# Editing a minibinder against a plasmid pRiA4b Orf3-like protein

The target, a plasmid pRiA4b Orf3-like domain-containing protein from Verrucomicrobiae (possibly one domain of it): MKALTFKIEHGDWSADLQLPADYDLDDLAYAILEAVGFECDHAYGFYDNLKNPYHSKQEYTLFATLGENAKPDDPGVEGTLIGTVFKPKKKLLFLFDYGDDWRFLVTCTGEADARAFKRPKLLAESGTPPTQYPDIDDDV

The starting 70-residue binder: RPTAEELERLRRQRLVEEALLNIRAQAKDPDYDPEEIVEKAENLLESMKELGIDNEEAIEKAEELIEENR

A model of the two together, with the target as the first chain:
């Protein structure tokens, strides 16, 4: 079974992930959030315009479930396989929480043989993950 | 205890609210035409009607976006 490897970046934090190529973008979204330590409690999407996701030619969002009127030409995240979207060197922007505007750069870094793996795998991590909900007491 | 149907209804309520936040963020982008913002808000209202999503606050906010960008 083929797997894809990814580097996920936010500021100084990064994580390297491996997912089977027949997993979908929703699986990738959950793997990213687990790696950074965020609860999956907001909407999200993947965007092909890395500078301005609001002017993407192709986007894959949770809003696709609101139907063709709200999101024409959006295949959505569920059921959209990462192996059909990504190839090595391909980048998308992952936007999570449209109120707080968390943005992660997602780079497909390669392919691997994942015959023994049937779940997302954290390969490496660097830097300090951001805090999703900072407490006021953390300002000490 | 909420039923599975009630949990799905709440999830749709939140999804619509996040969709409005997305459109409002797009409205702040100088490259977006106000007519595009109006269209996006009208399309969301249409989807809410078709899906039976009853969220009065979201409807009011969508109508505000339309009026602000008309």
């Amino acid at each position: 079974m083929k797997a894809l490897t990814f580097k996920i970046e936010h500021g100084d934090w990064s994580a390297d992930l491996q997912l089977p190529a027949d997993y979908d973008l929703d699986d990738l979204a959950y793997a990213i959030l687990e790696a950074v330590g965020f609860e999956c409690d907001h909407a999200y999407g993947f965007y092909d315009n890395l500078k301005n996701p609001y002017h993407s030619k192709q986007e894959y969002t949770l809003f696709a479930t609101l139907g063709e009127n709200a999101k024409p030409d959006d295949p959505g995240v569920e059921g959209t396989l990462i192996g059909t979207v990504f190839k090595p060197k391909k980048k998308l922007l992952f936007l999570f929480d449209y109120g707080d505007d968390w943005r992660f750069l997602v780079t497909c870094t390669g392919e691997a043989d994942a015959r023994a793996f049937k779940r997302p795998k954290l390969l490496a991590e660097s830097g300090t993950p951001p805090t999703q909900y900072p407490d006021i007491d953390d300002d000490v | 205890r909420p039923t599975a149907e009630e949990l799905e209804r709440l999830r749709r309520q939140r999804l619509v609210e996040e969709a409005l936040l997305n459109i409002r963020a797009q409205a702040k982008d100088p490259d977006y035409d106000p007519e595009e913002i109006v269209e996006k808000a009208e399309n969301l209202l249409e989807s809410m009607k078709e899906l039976g999503i009853d969220n009065e606050e979201a409807i009011e906010k969508a109508e505000e976006l339309i009026e602000e960008n008309r």

The site included target L62, F63 and L66 on a helical stretch, and target H42, A43, Y54 and Y98 in loops. The binder met it with two helices and the loop between them. All structures and binding outcomes here were computed, not measured.

Each variant was compared with the parent sequence, the best design up to that point. Residues belong to the binder unless labelled as the target's.

## Q to E at position 26

Q26, in the first helix, rested against target Y54. The edit was predicted to destabilize the complex severely and was dropped. No reliable pose emerged, so there were no contacts to explain the loss.

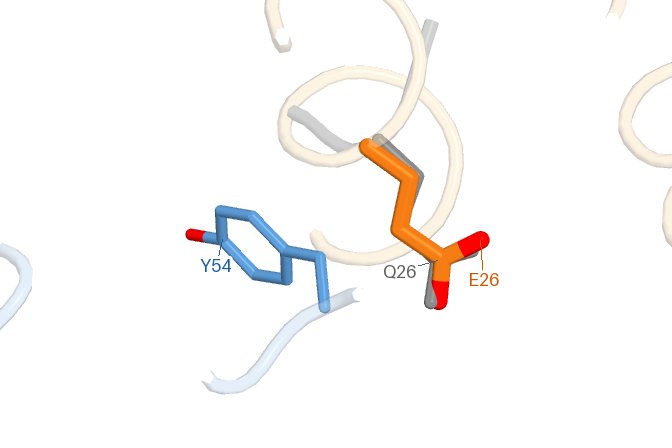
Q to E at position 26, overlaid on the earlier pose beside target Y54, with the old side chain gray, the new one orange and target residues blue. Here and below, any dashes link polar atoms that lie close in one sampled model; the description keeps to bonds found in a majority of the models.

## E to D at position 18, A to K at 19, N to A at 22

All three first-helix residues touched target F63. E18 also contacted target A43 and hydrogen-bonded to target H42 and the target Y98 backbone, but lay near the like-charged target D97. N22 also touched target Y98.

Predicted binding improved, and this became the parent sequence. D18 bonded to target H42 and the target A43 backbone, and no longer sat close to target D97. K19 lay across target F63 and L66 and formed a salt bridge with target E68, while A22 kept both contacts. Less repulsion, a new charge pair and a smaller residue at 22 may each have helped.

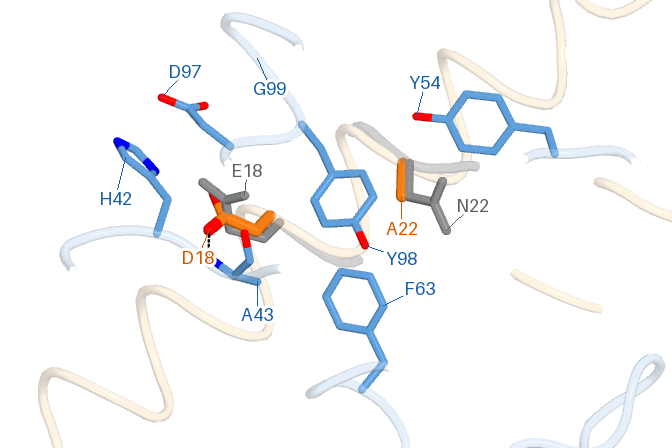
E to D at position 18 and N to A at 22, with target H42, F63, D97 and Y98.

## Q to E at position 26, in the new parent sequence

Q26 still leaned on target Y54. This time predicted binding was essentially unchanged, and the parent sequence stayed. E26 kept the contact, so the earlier loss apparently depended on the surrounding sequence.

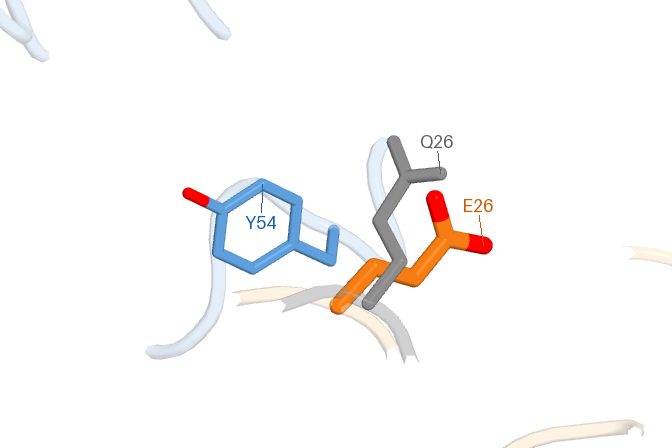
Q to E at position 26, beside target Y54.

## D to H at position 29, L to I at 44, L to K at 51

Loop residue D29 hydrogen-bonded to target N52. In the second helix, L44 grazed target L66 and L51 packed against it. The modelled interaction got weaker, and the edits were discarded. H29 touched target N52 without bonding, I44 stayed marginal, and D18 lost its bond to target H42. K51 put a charged residue against the nonpolar target L66, another possible cost.

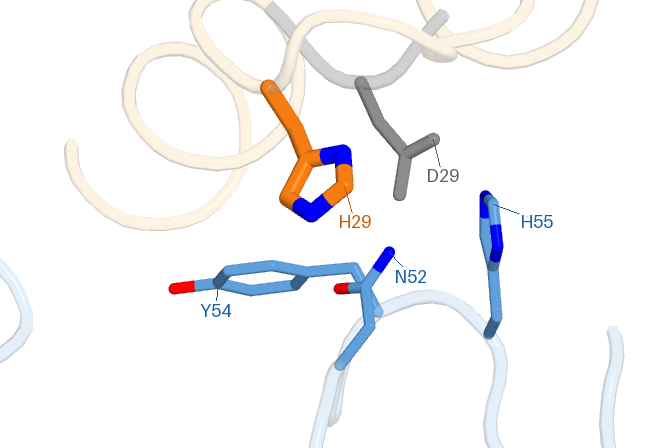
D to H at position 29, with target N52, Y54 and H55.

## D to L at position 29

This edit replaced only D29, the partner of target N52. It was predicted to strengthen binding and was carried forward. L29 settled against target Y54. Covering an aromatic ring was probably worth more than a hydrogen bond that water could also supply.

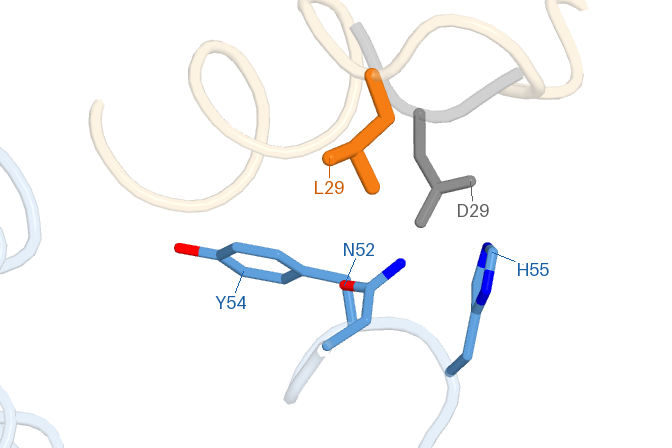
D to L at position 29, with target N52, Y54 and H55.

## A to W at position 22

A22 sat against target F63 and Y98. The variant was much less likely to bind, by the model, and was rejected. W22 additionally reached target Y54, but K19 lost its salt bridge and D18 came near target D97. The large ring probably pushed the helix out of its close fit.

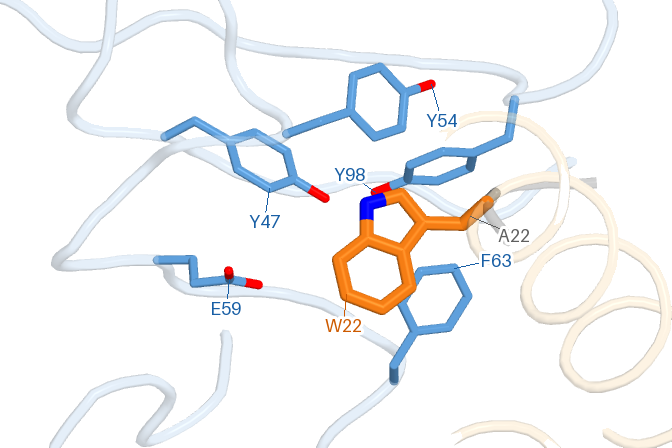
A to W at position 22, among target Y54, F63 and Y98.

## R to F at position 14, A to V at 22, L to Y at 29

R14, in the first helix, had no lasting contact. A22 touched target F63 and Y98, and L29 target Y54. Predicted binding fell sharply, so none was kept.

F14 reached target D41, H42 and A43, V22 added target Y54, and Y29 bonded to target N52. However, the K19 salt bridge and the Q26 contact disappeared, and D18 again approached target D97. The resemblance to the W22 variant suggested crowding at 22, though no edit was isolated.

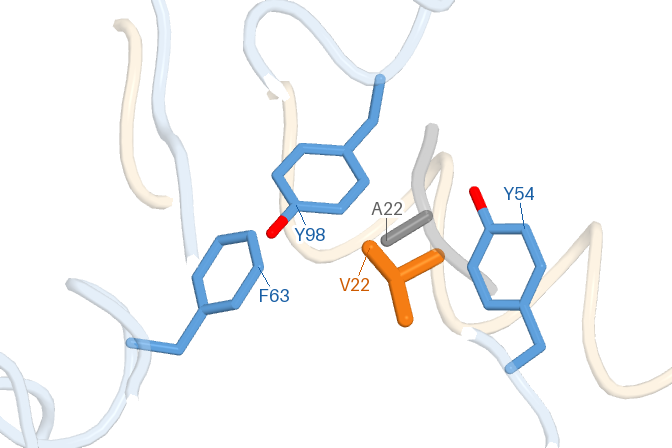
A to V at position 22, with target Y54, F63 and Y98.

## K to V at position 19

K19 spanned target F63 and L66 and paired with target E68. The edit was predicted to weaken binding greatly and was abandoned. V19 touched only target F63, which D18 no longer reached. Lysine probably served twice, its hydrocarbon stem covering nonpolar surface and its tip meeting an acid.

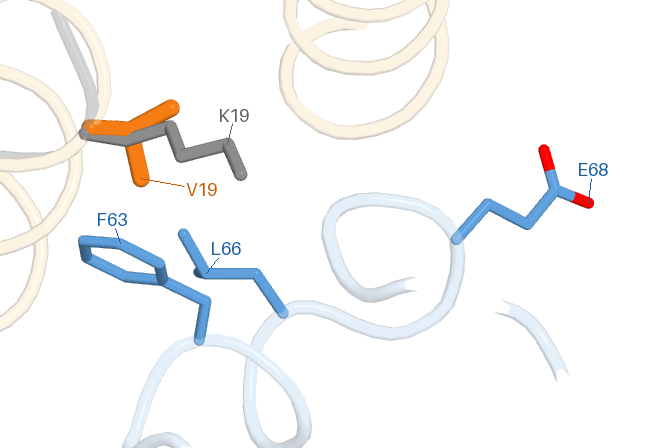
K to V at position 19, with target F63, L66 and E68.

## L to K at position 15, D to I at 18, A to L at 22

L15, in the first helix, nestled among target L62, F63 and L66. D18 bonded to the target A43 backbone, and A22 touched target F63 and Y98. The modelled interaction got far weaker, and the parent sequence stood. No dependable pose was found. A buried charge at 15, a lost bond at 18 and bulk at 22 were all plausible causes.

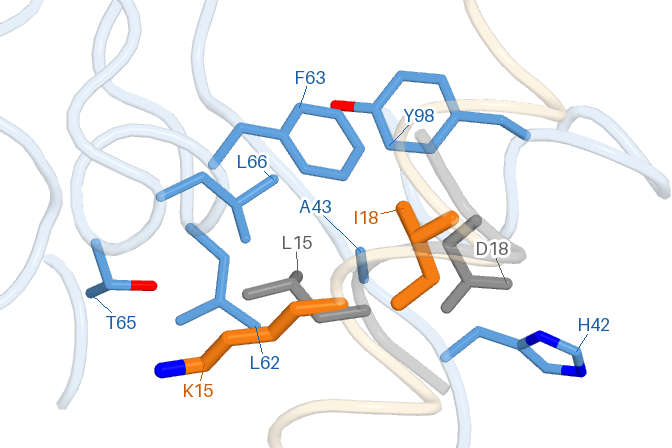
L to K at position 15 and D to I at 18, overlaid on the earlier pose with target A43, L62, F63 and L66.

## V to P at position 16, A to V at 22, D to Q at 31

V16, in the first helix, brushed target L66, and loop residue D31 brushed target H55. A22 met target F63 and Y98. Predicted binding was greatly reduced, and the variant was set aside. Q31 bonded to target H55 and V22 added target Y54, while P16 made no stable contact. Proline lacks the backbone NH that a helix needs, so distortion may have compounded crowding at 22.

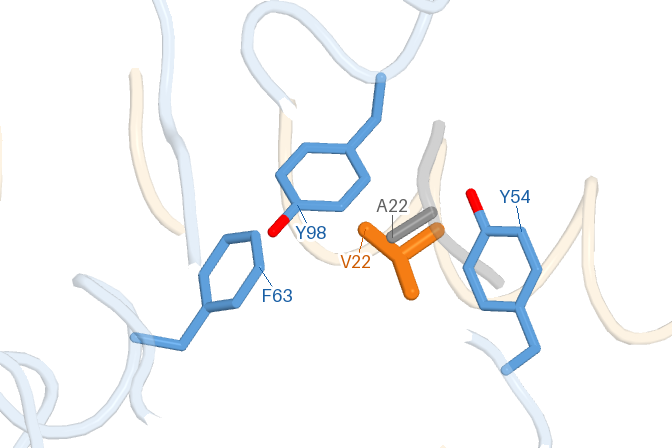
A to V at position 22, near target Y54, F63 and Y98.

## L to Q at position 15

L15 lay against target L62, F63 and L66. This edit was predicted to destabilize the complex strongly and was not retained. Q15 hydrogen-bonded to target T65 but kept only target L66 of its former partners, and the K19 salt bridge broke. One polar bond apparently could not replace the hydrophobic packing.

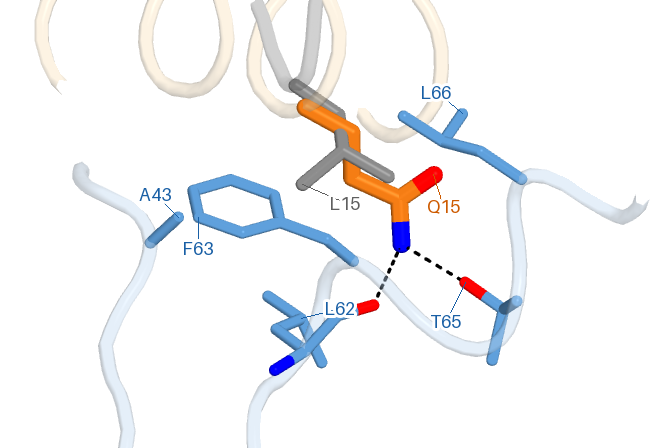
L to Q at position 15, with target L62, F63, T65 and L66.

## A to I at position 22, L to T at 29, L to H at 51

A22 contacted target F63 and Y98, L29 target Y54, and L51 target L66. By the model, this variant was far less likely to bind, and it was dropped. Its pose was too uncertain to interpret, though extra bulk at 22 and the loss of two nonpolar side chains could each have contributed.

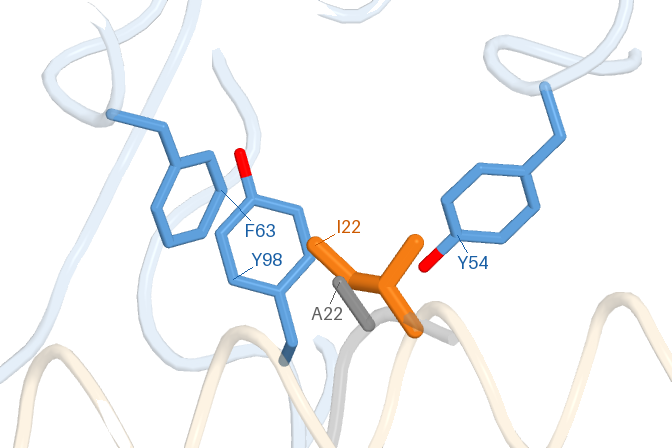
A to I at position 22, with target Y54, F63 and Y98.

## R to Q at position 70

R70, the last residue, had no persistent contact with the target. Predicted binding improved, and the edit entered the parent sequence. Q70 made none either, so the contacts did not explain the gain.

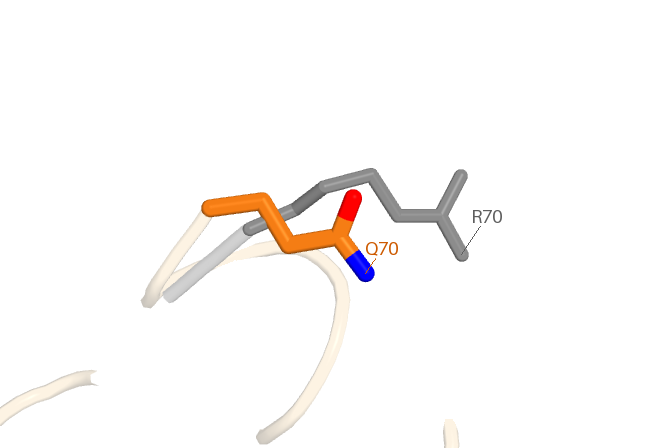
R to Q at position 70, with no target residue near enough to draw.

## D to N at position 18

D18 touched target A43 and F63 and bonded to the former's backbone. The modelled interaction was about as strong as before, and D18 was retained. N18 kept the packing without the bond, suggesting that compact size mattered more than charge or that bond.

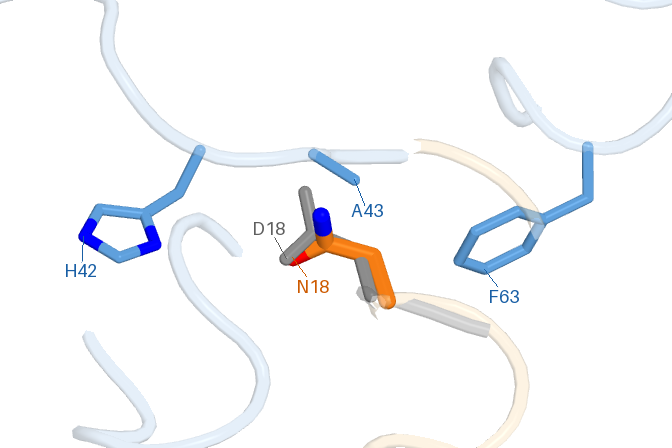
D to N at position 18, with target H42, A43 and F63.

## K to N at position 19, L to M at 21, A to D at 22

K19 covered target F63 and L66, L21 in the first helix touched target Y98, and A22 met target F63 and Y98. The edits were predicted to weaken binding drastically and were discarded. The model found no trustworthy pose. Shortening residue 19 and placing an acid against two aromatic rings were possible reasons.

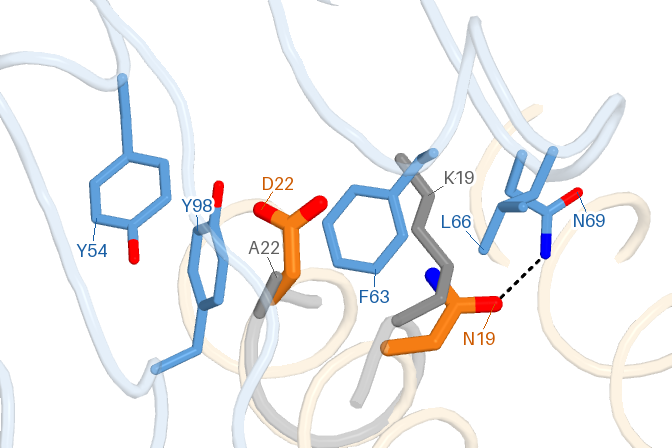
K to N at position 19 and A to D at 22, with target F63, L66 and Y98.

## L to T at position 21, S to A at 47, E to Q at 68

L21 rested on target Y98, and S47, in the second helix, bonded to the target L66 backbone. The binder's own E68, in the third helix, had no regular contact. The combination was predicted to stabilize the complex and became the parent sequence.

T21 still touched target Y98, A47 only skimmed target L66 and E68, and Q68 stayed clear. These contacts offered no explanation, although alanine's preference for helices may have helped.

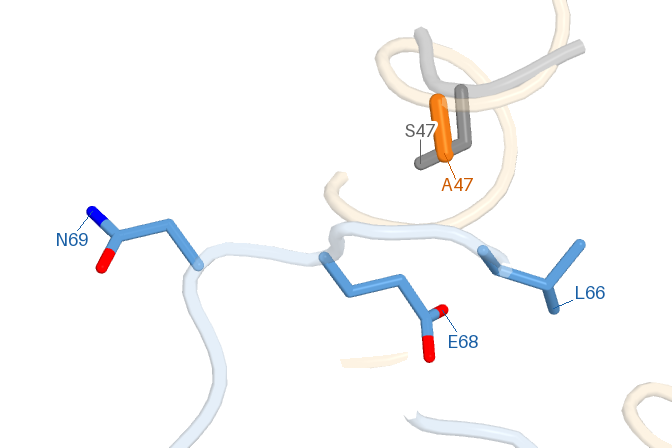
S to A at position 47, with target L66, E68 and N69.

## R to G at position 11, Q to R at 26, I to L at 53

R11, in the first helix, formed a salt bridge with target E78. Q26 touched target Y54, and loop residue I53 grazed target L66. Predicted binding dropped steeply, and the edits were rejected. R26 kept its contact and bonded to target H55, but G11 and L53 lost theirs. Glycine may have both removed a useful charge pair and loosened the helix.

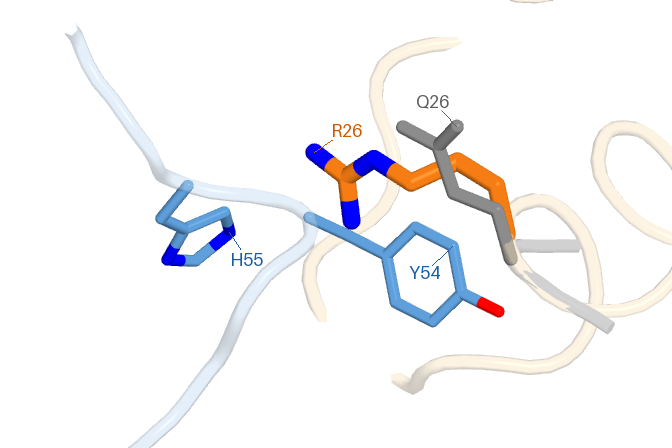
Q to R at position 26, with target Y54 and H55.

## K to L at position 19, T to F at 21, I to L at 53

K19 contacted target F63, L66 and E68, T21 touched target Y98, and I53 brushed target L66. The modelled interaction became much weaker, and the parent sequence was kept.

L19 packed on target A43, F63 and L66 without a salt bridge, F21 reached target Y98 and G99, and L53 lost contact. The binder shifted, taking L15 and D18 off target F63. The larger ring or the missing charge pair may have displaced it.

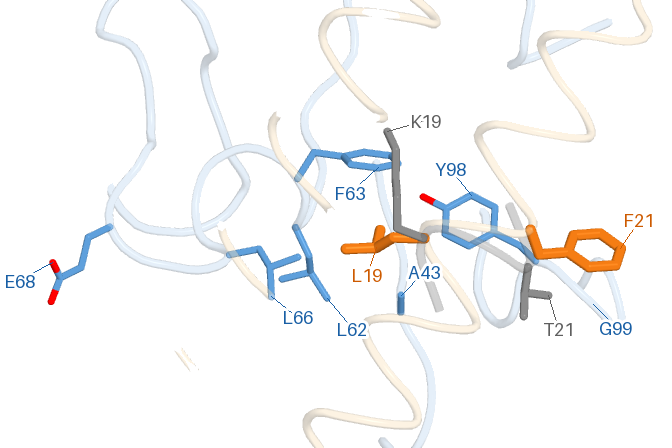
K to L at position 19 and T to F at 21, with target F63, L66, E68 and Y98.

## The best design and what the target wants

The best design: RPTAEELERLRRQRLVEDKLTAIRAQAKLPDYDPEEIVEKAENLLEAMKELGIDNEEAIEKAEELIEQNQ

It carried D18, K19, T21, A22, L29, A47, Q68 and Q70. It was predicted to bind far more strongly than the start, with a confidently modelled interface.

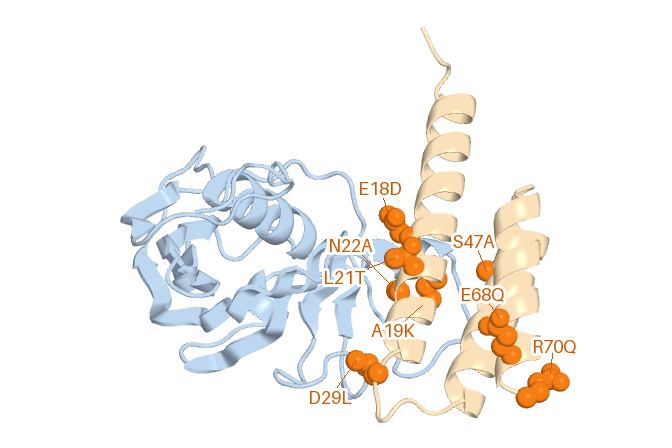
The final complex, target pale blue and binder pale orange, with side chains that differ from the start as orange spheres.

The predictions favored a first helix seated closely on target F63. That meant leucine at 15 against target L62, F63 and L66, a compact D or N at 18, lysine at 19 reaching target E68, and alanine at 22 against target F63 and Y98. Leucine at 29 suited target Y54, and position 26 accepted Q or, in one background, E. Support for R11 near target E78, T21 on target Y98 and L51 on target L66 came only from combined edits.

The predictions disfavored polar residues at 15, replacing the lysine at 19, and enlarging the alanine at 22. Proline or glycine in the first helix also looked risky. Extra contacts often accompanied worse predicted binding, so preserving the close central fit appeared to matter more than touching more of the target.